Substitutions in a minibinder modelled against a MaoC-like protein

The target was a MaoC-like domain-containing protein from Planococcaceae.

Target sequence: MIELPTIIKNPIAPIDLVKYSGASGDFNEIHTVPAVAQSQGLSGIIVHGMFVMGWAAAAIEEWFPNQQLKSLSVRFQAVTHTETVLKITGTMLTENEGEVWIEDNQGNSKLKGAFVLKDSQK

Starting binder sequence: MSDWRRPFTFAPTAEPPRIDDDEVEIRVRVLRPDGTIADATVIFRGADPDASHLPGVTVELTFDD

Modelled complex:
Amino acid sequence: MIELPTIIKNPIAPIDLVKYSGASGDFNEIHTVPAVAQSQGLSGIIVHGMFVMGWAAAAIEEWFPNQQLKSLSVRFQAVTHTETVLKITGTMLTENEGEVWIEDNQGNSKLKGAFVLKDSQK
Amino acid sequence: MSDWRRPFTFAPTAEPPRIDDDEVEIRVRVLRPDGTIADATVIFRGADPDASHLPGVTVELTFDD
Repeated sequence: MIELPTIIKNPIAPIDLVKYSGASGDFNEIHTVPAVAQSQGLSGIIVHGMFVMGWAAAAIEEWFPNQQLKSLSVRFQAVTHTETVLKITGTMLTENEGEVWIEDNQGNSKLKGAFVLKDSQK
Repeated sequence: MSDWRRPFTFAPTAEPPRIDDDEVEIRVRVLRPDGTIADATVIFRGADPDASHLPGVTVELTFDD
């Protein structure tokens, strides 16, 4: 097992969620309208799950800038509210397979996943 | 501190989702942080794509080629 460098992301602001809704086409109001999120039992708006997965994918290609991601499989473990600092860590299991996870500053797991890199020959 | 990097962005294509009993399969266009674009498939298990925020949902991303 080879540990990968920790990547720390800046706190996620509400404006980032608005931008991501526009870029992804996911306009679910749970991400941008506090009253809607609260009506569904949440304390406030939450980050798109695919936003968090997208950061996991970006971190993998940051760790391996000369390779490309072949696949990434994740399980979401908890919602992420705005203004959360996320830490992305990982390990390599084989030459091109590894694990990734994301947690907040308090150690609460948000996402765990497994990834496969494309062969560097192609 | 470290520079902010945007996530991969997943935008559904015009292809309709494929829905099987416990899976929703969506074709997506992926924008990488470096500005390149790739085609991929996303499979959601345990909820609809709009509910991917729920704990226990699994998502599998697989790039073409």

All structures and effects on binding reported here were computed, and none was measured.

The first candidate, F10->E + F63->P, was compared with the starting binder as the reference. Binder F10 had rested on target M50 and G54, while F63 had contacted target L69 and formed a backbone hydrogen bond with K70. The variant was predicted to bind far more weakly, and no reliable bound arrangement emerged. Glutamate would place a charge on a nonpolar patch, and proline lacks the amide hydrogen used in strand pairing, so either could have been responsible.

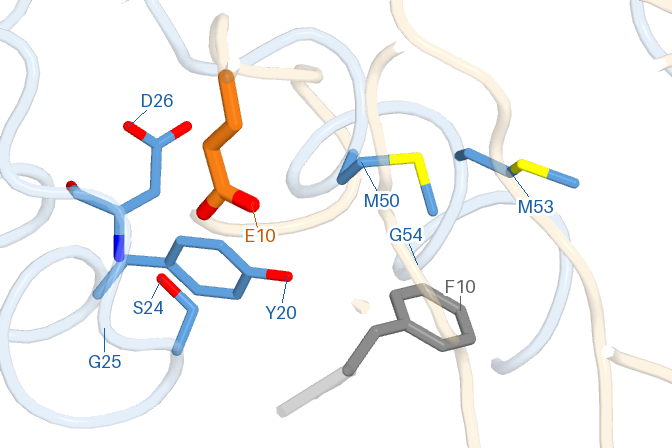
F10->E is overlaid on the earlier design's pose near target Y20, M50 and G54, with the old side chain gray, the new one orange and target residues blue. Only one of the repeated predictions is pictured each time, with dashes for its possible hydrogen bonds; only those that persist from model to model count as bonds in the text.

The next candidate was G56->A, in the binder's fifth strand, where glycine had hydrogen bonded to target R75 and paired with the backbone of F76. Predicted binding was essentially flat. Alanine kept the F76 pairing but not the R75 bond, which therefore seemed dispensable. The reference was retained.

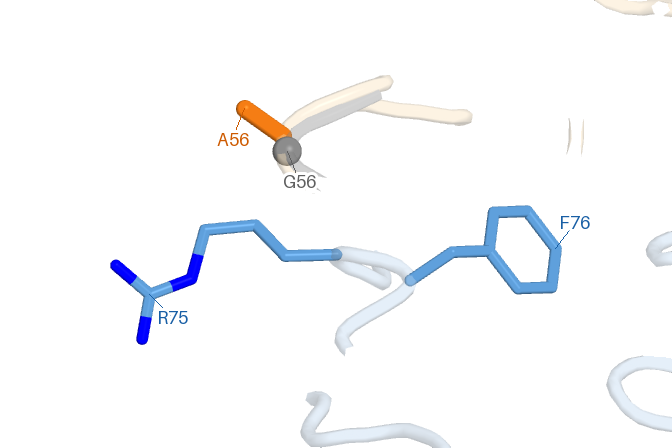
G56->A is shown with target R75 and F76.

T58->E altered a residue of the same strand that lay against target R75. The modelled binder was neither appreciably tighter nor looser than the reference. Glutamate preserved the contact and added a salt bridge to R75, whose benefit may have been offset by the cost of shedding water from both charges. It was not adopted.

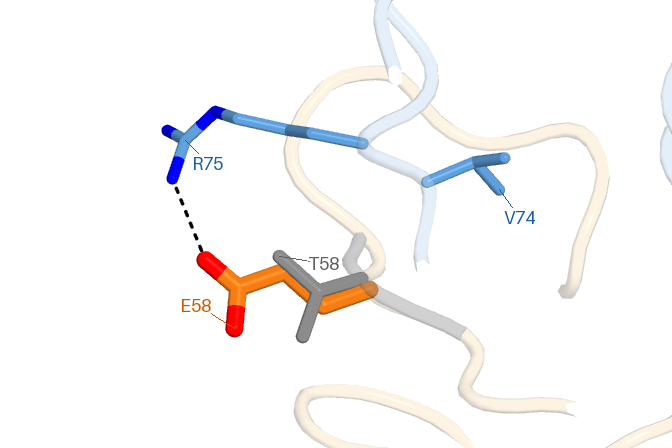
T58->E is shown with target V74 and R75.

D50->N changed a binder loop residue that only grazed target N28. Modelling suggested that the binder retained about the same affinity. Asparagine was equally peripheral, so the charge here appeared to matter little, and the reference stood.

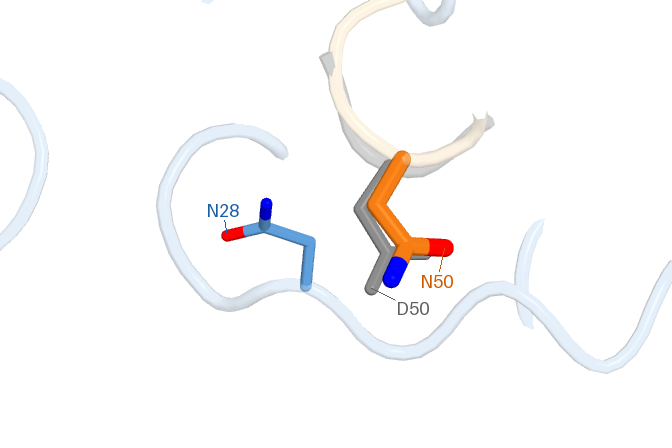
D50->N is shown with target N28.

In R5->Y + L61->Y, binder R5 had been hydrogen bonded through a backbone contact to target W55, and L61 of the fifth strand had paired with the backbone of target L72. The variant was predicted to be much weaker than the reference. Both bonds survived, Y5 added packing and a hydrogen bond with target N10, Y61 reached target M53 and L72, and binder E60 met target S73. These gains did not explain the decline. A bulky ring at 61 may have strained the strand pairing, but the two substitutions were not separated.

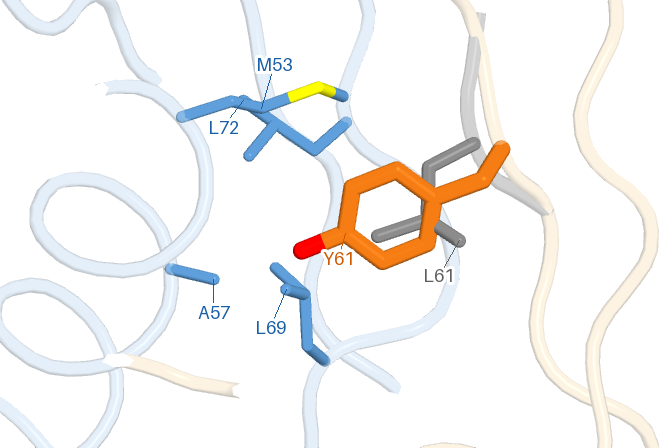
L61->Y is shown with target M53, A57, L69 and L72.

G56->A + L61->G involved the binder residues paired with target F76 and L72, the former also bonded to R75. Predicted binding went down. Both pairings persisted, the R75 bond was lost, and binder A11 touched target S24. Since G56->A alone had been neutral, G61 was the likelier cause, perhaps because glycine's flexibility destabilizes a strand.

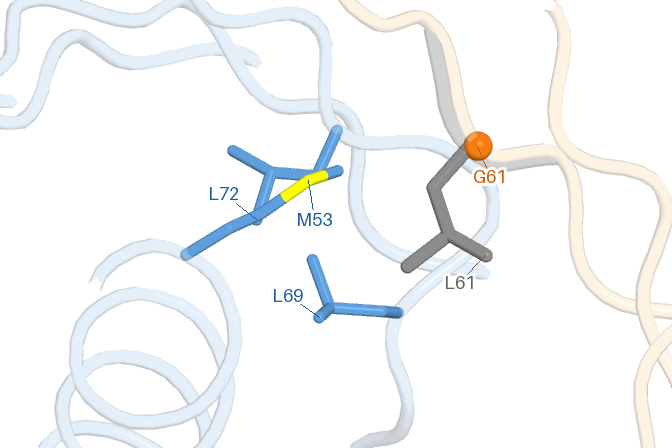
L61->G is shown with target M53, L69 and L72.

L54->R replaced a binder loop residue at the fringe of target F76. The substitution left predicted binding about where it had been and was not kept. Arginine made equally little contact, consistent with a position too marginal for its charge to matter.

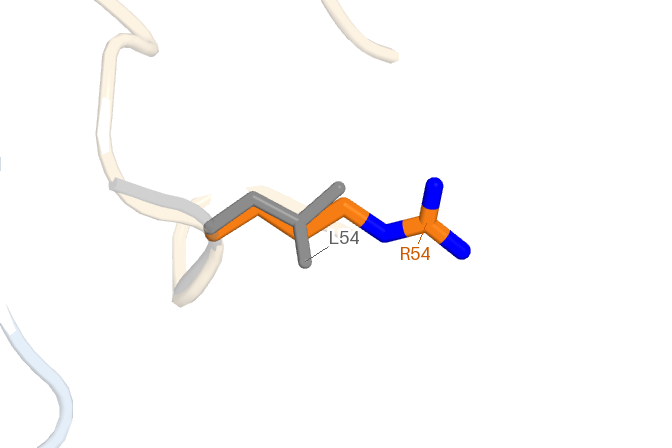
L54->R is shown, with no target residue near enough to draw.

R5->F + F8->L changed two residues of the binder's N-terminal loop. R5 had bonded to target W55, while F8 had paired with the backbone of G54 and covered G54, A57, A58 and E61 on a target helix. The modelled affinity was largely unchanged. F5 made no lasting contact, but L8 reproduced the contacts of phenylalanine, and binder R32 settled against target E61. Leucine apparently supplied enough nonpolar surface for this patch of small residues. Neither substitution was carried forward.

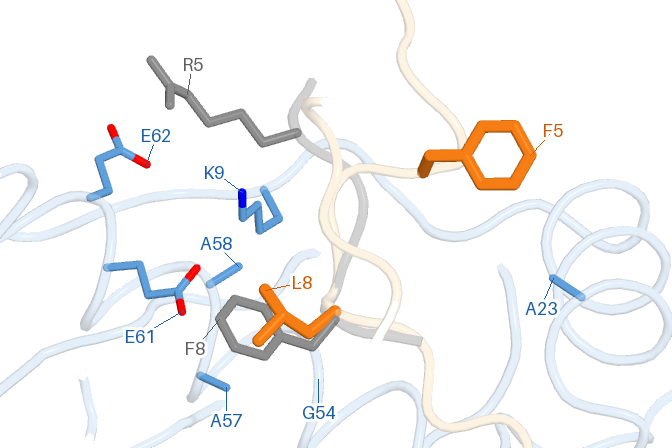
R5->F + F8->L is shown with target K9, G54, A57, A58 and E61.

In D50->A + F63->Y, binder D50 had been at the edge of target N28, and F63 had contacted L69 and paired with K70. The variant was expected to bind more weakly than the reference. Those contacts all remained and binder F10 additionally reached target M53, leaving no evident explanation. The tyrosine hydroxyl may have been ill suited beside nonpolar L69, although a cost from A50 could not be excluded.

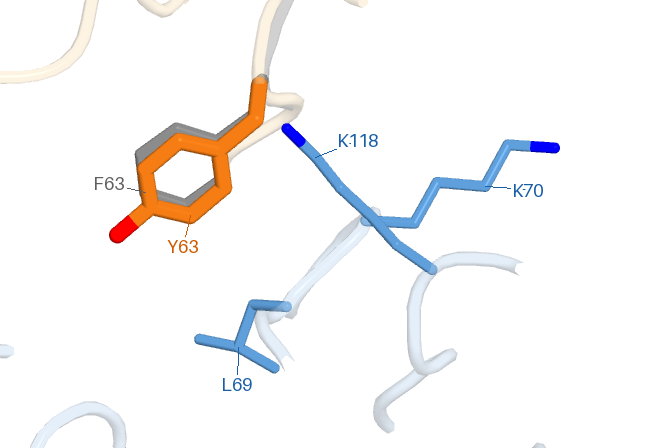
F63->Y is shown with target L69, K70 and K118.

S2->I + L61->A changed binder S2, which had no persistent target contact, and L61, paired with target L72. Predicted binding rose, and this candidate became the reference. I2 also stayed clear of the target, and A61 kept the pairing. Binder W4, F8 and R32 gained contacts with target E61, L69 and Q68, respectively, while binder F10 lost G54. Alanine may have let the binder settle closer without the flexibility of glycine, but neither substitution was tested alone.

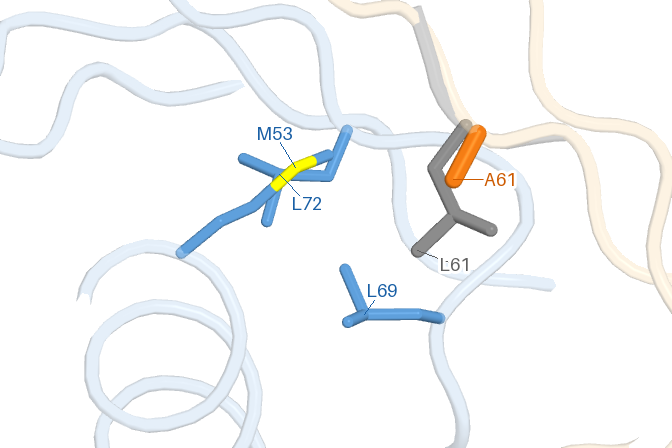
L61->A is shown with target M53, L69 and L72.

T58->V removed the hydroxyl from the binder residue lying against target R75. The modelled binder was no tighter or looser to any clear degree, so the reference stayed. Valine kept the contact, and a close approach of like charges between binder D50 and target D26 disappeared. With threonine, glutamate and valine behaving alike, position 58 appeared permissive.

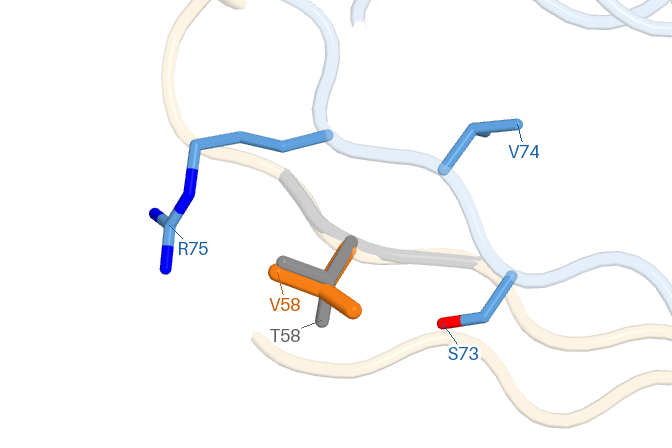
T58->V is shown with target S73, V74 and R75.

F8->I + F10->A replaced binder F8, then spanning target G54, A57, A58, E61 and L69, and F10, which rested on M50. Modelling suggested a large loss of affinity. I8 kept the G54 backbone bond but no longer reached E61 or L69, and A10 merely brushed Y20, S24 and M50. Binder W4 also lost target E61 and E62, and binder T9 lost S24. Reduced nonpolar coverage was the probable cause, though its division between the two sites was unknown.

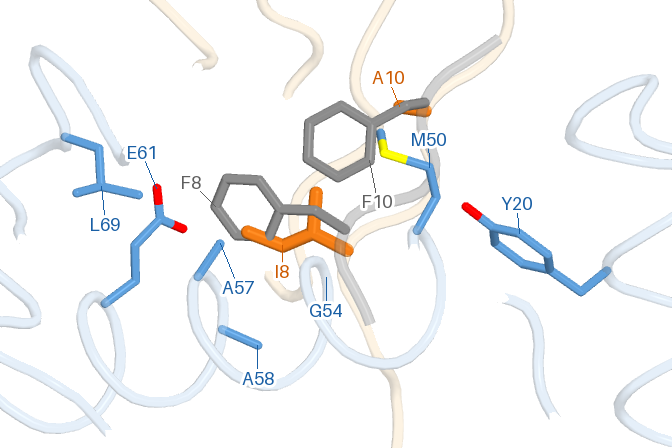
F8->I + F10->A is shown with target Y20, M50, G54, A57, A58, E61 and L69.

P7->K altered the binder proline nestled among target Y20, F51, G54 and W55. The variant was predicted to be weaker than the reference. Lysine touched the same residues, but binder W4 and T9 lost their contacts with target E61 and S24. A compact, rigid ring probably suited this aromatic pocket better than a flexible charged chain, and may also have held the loop in shape.

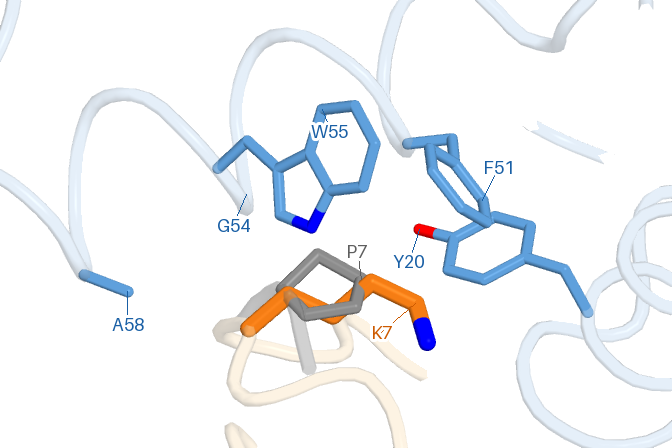
P7->K is shown with target Y20, F51, G54, W55 and A58.

F8->R replaced the binder ring covering target G54, A57, A58, E61 and L69. Predicted binding fell sharply. Arginine kept the G54 backbone bond and formed a salt bridge with target E61, but lost its packing against G54 and L69. Binder W4 and R5 also lost hold of target E61 and W55. The ion pair evidently could not compensate for placing a charge on a mostly nonpolar patch where leucine had been tolerated.

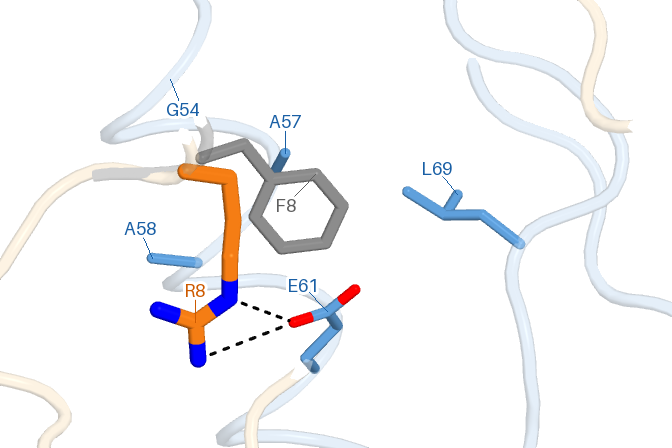
F8->R is shown with target G54, A57, A58, E61 and L69.

D3->N changed a residue near the binder's N terminus that had made no sustained target contact. It yielded a tighter binder in the prediction and was adopted into the reference. N3 lay against target I7 and K9, paired with the backbones of I8 and N10, and hydrogen bonded to K9 and E62. Binder I2 and W4 now touched target N10, and binder R5 bonded to K9, while W4 gave up K9, E61 and E62. Replacing a carboxylate with an amide donor probably removed repulsion from target E62, letting the terminus dock along the target's N-terminal strand.

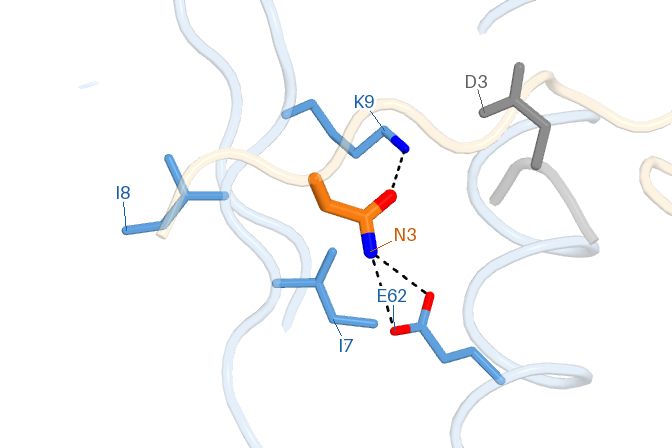
D3->N is shown with target I7, I8, K9 and E62, with the old binder overlaid on the new pose.

E60->L altered a fifth-strand binder residue lying against target S73. Modelling suggested that affinity was roughly maintained. Leucine made the same contact, while binder N3 lost a backbone hydrogen bond to target K9. Position 60 seemed not to need a charge, and the reference was unchanged.

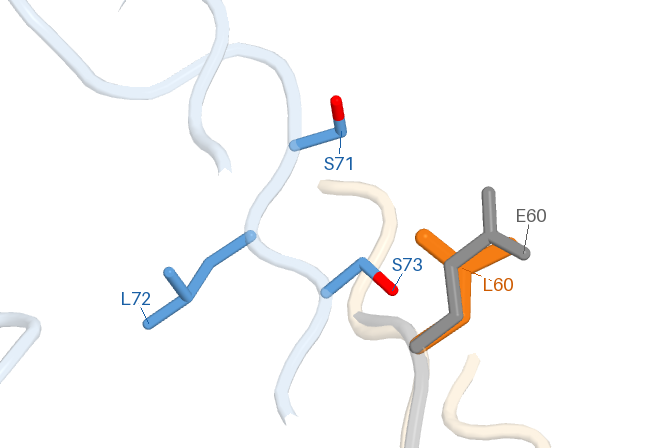
E60->L is shown with target S71, L72 and S73.

P7->Y + V57->W replaced binder P7, in the pocket of target Y20, F51, G54 and W55, and V57, which both paired with and rested against target F76. The variant was predicted to bind much more weakly. The new rings kept those partners and binder F8 touched target L69, but binder N3 lost I7, I8 and a backbone bond to K9. As with lysine, removing proline may have disturbed the N-terminal loop, although crowding by W57 could also have contributed.

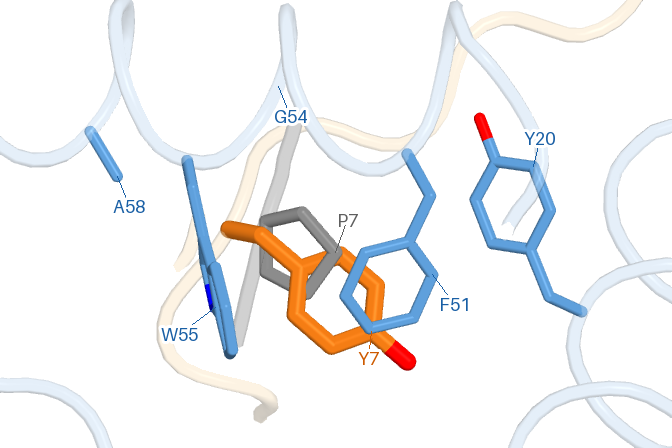
P7->Y is shown with target Y20, F51, G54, W55 and A58.

L54->M changed the binder loop residue that skirted target F76. Predicted binding stayed level, and the substitution was not retained. Methionine, like leucine and arginine, scarcely reached the target, which presumably explained the indifference.

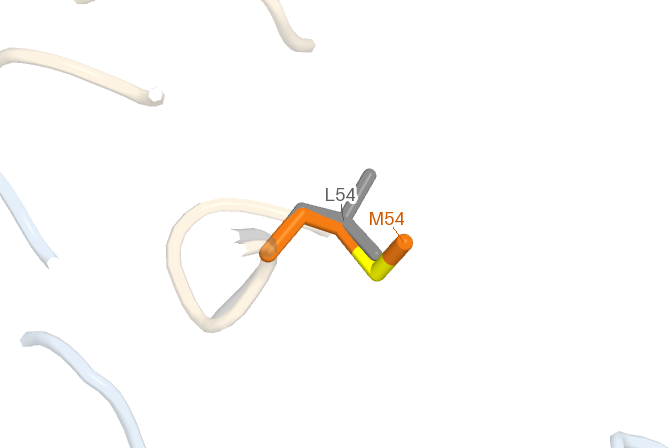
L54->M is shown, with no target residue within drawing distance.

In E60->Q + A61->Q, binder E60 had contacted target S73 and A61 had paired with L72. The modelled binder was far looser than the reference. Both contacts remained, binder F8 gained a backbone hydrogen bond to target Y20, and binder T62 touched target S71, so the contacts did not account for the loss. Because position 60 had tolerated leucine, Q61 was the stronger suspect, as a long polar side chain beside nonpolar target M53, L69 and L72.

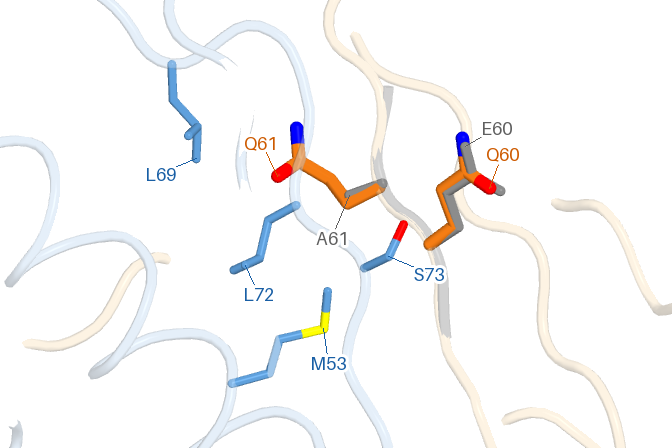
E60->Q + A61->Q is shown with target M53, L69, L72 and S73.

The best design overall carried S2->I + D3->N + L61->A. It was predicted to bind more tightly than the starting binder, with a confidently modelled interface.

Final binder sequence: MINWRRPFTFAPTAEPPRIDDDEVEIRVRVLRPDGTIADATVIFRGADPDASHLPGVTVEATFDD

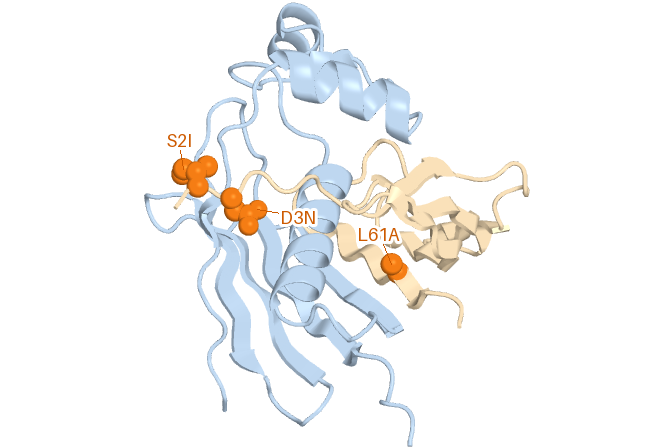
The final complex is shown with the target pale blue, the binder pale orange and the side chains that differ from the start as orange spheres.

The predictions favored a binder that paired its fifth strand, residues 56 to 63, with the target backbone from F76 to K70, while its N-terminal segment covered the adjacent helical surface. In that segment they favored proline at 7 for the aromatic pocket of target Y20, F51 and W55, phenylalanine or leucine at 8 over target G54, A57 and A58, and asparagine at 3 to hydrogen bond with target I8 to N10 and E62. Phenylalanine at 10, against target M50, and at 63, against target L69, appeared worth keeping, as did V57 beside target F76, although these were changed only in pairs. Alanine was the favored residue at 61, also on paired evidence, with glycine, tyrosine and glutamine all occurring in candidates predicted to be weaker. Binder positions 54, 58 and 60 tolerated differing chemistries without gain. The predictions argued against charges on the nonpolar patches, bulky or flexible residues at 61, and probably proline in the pairing strand, and an added salt bridge did not by itself improve modelled binding.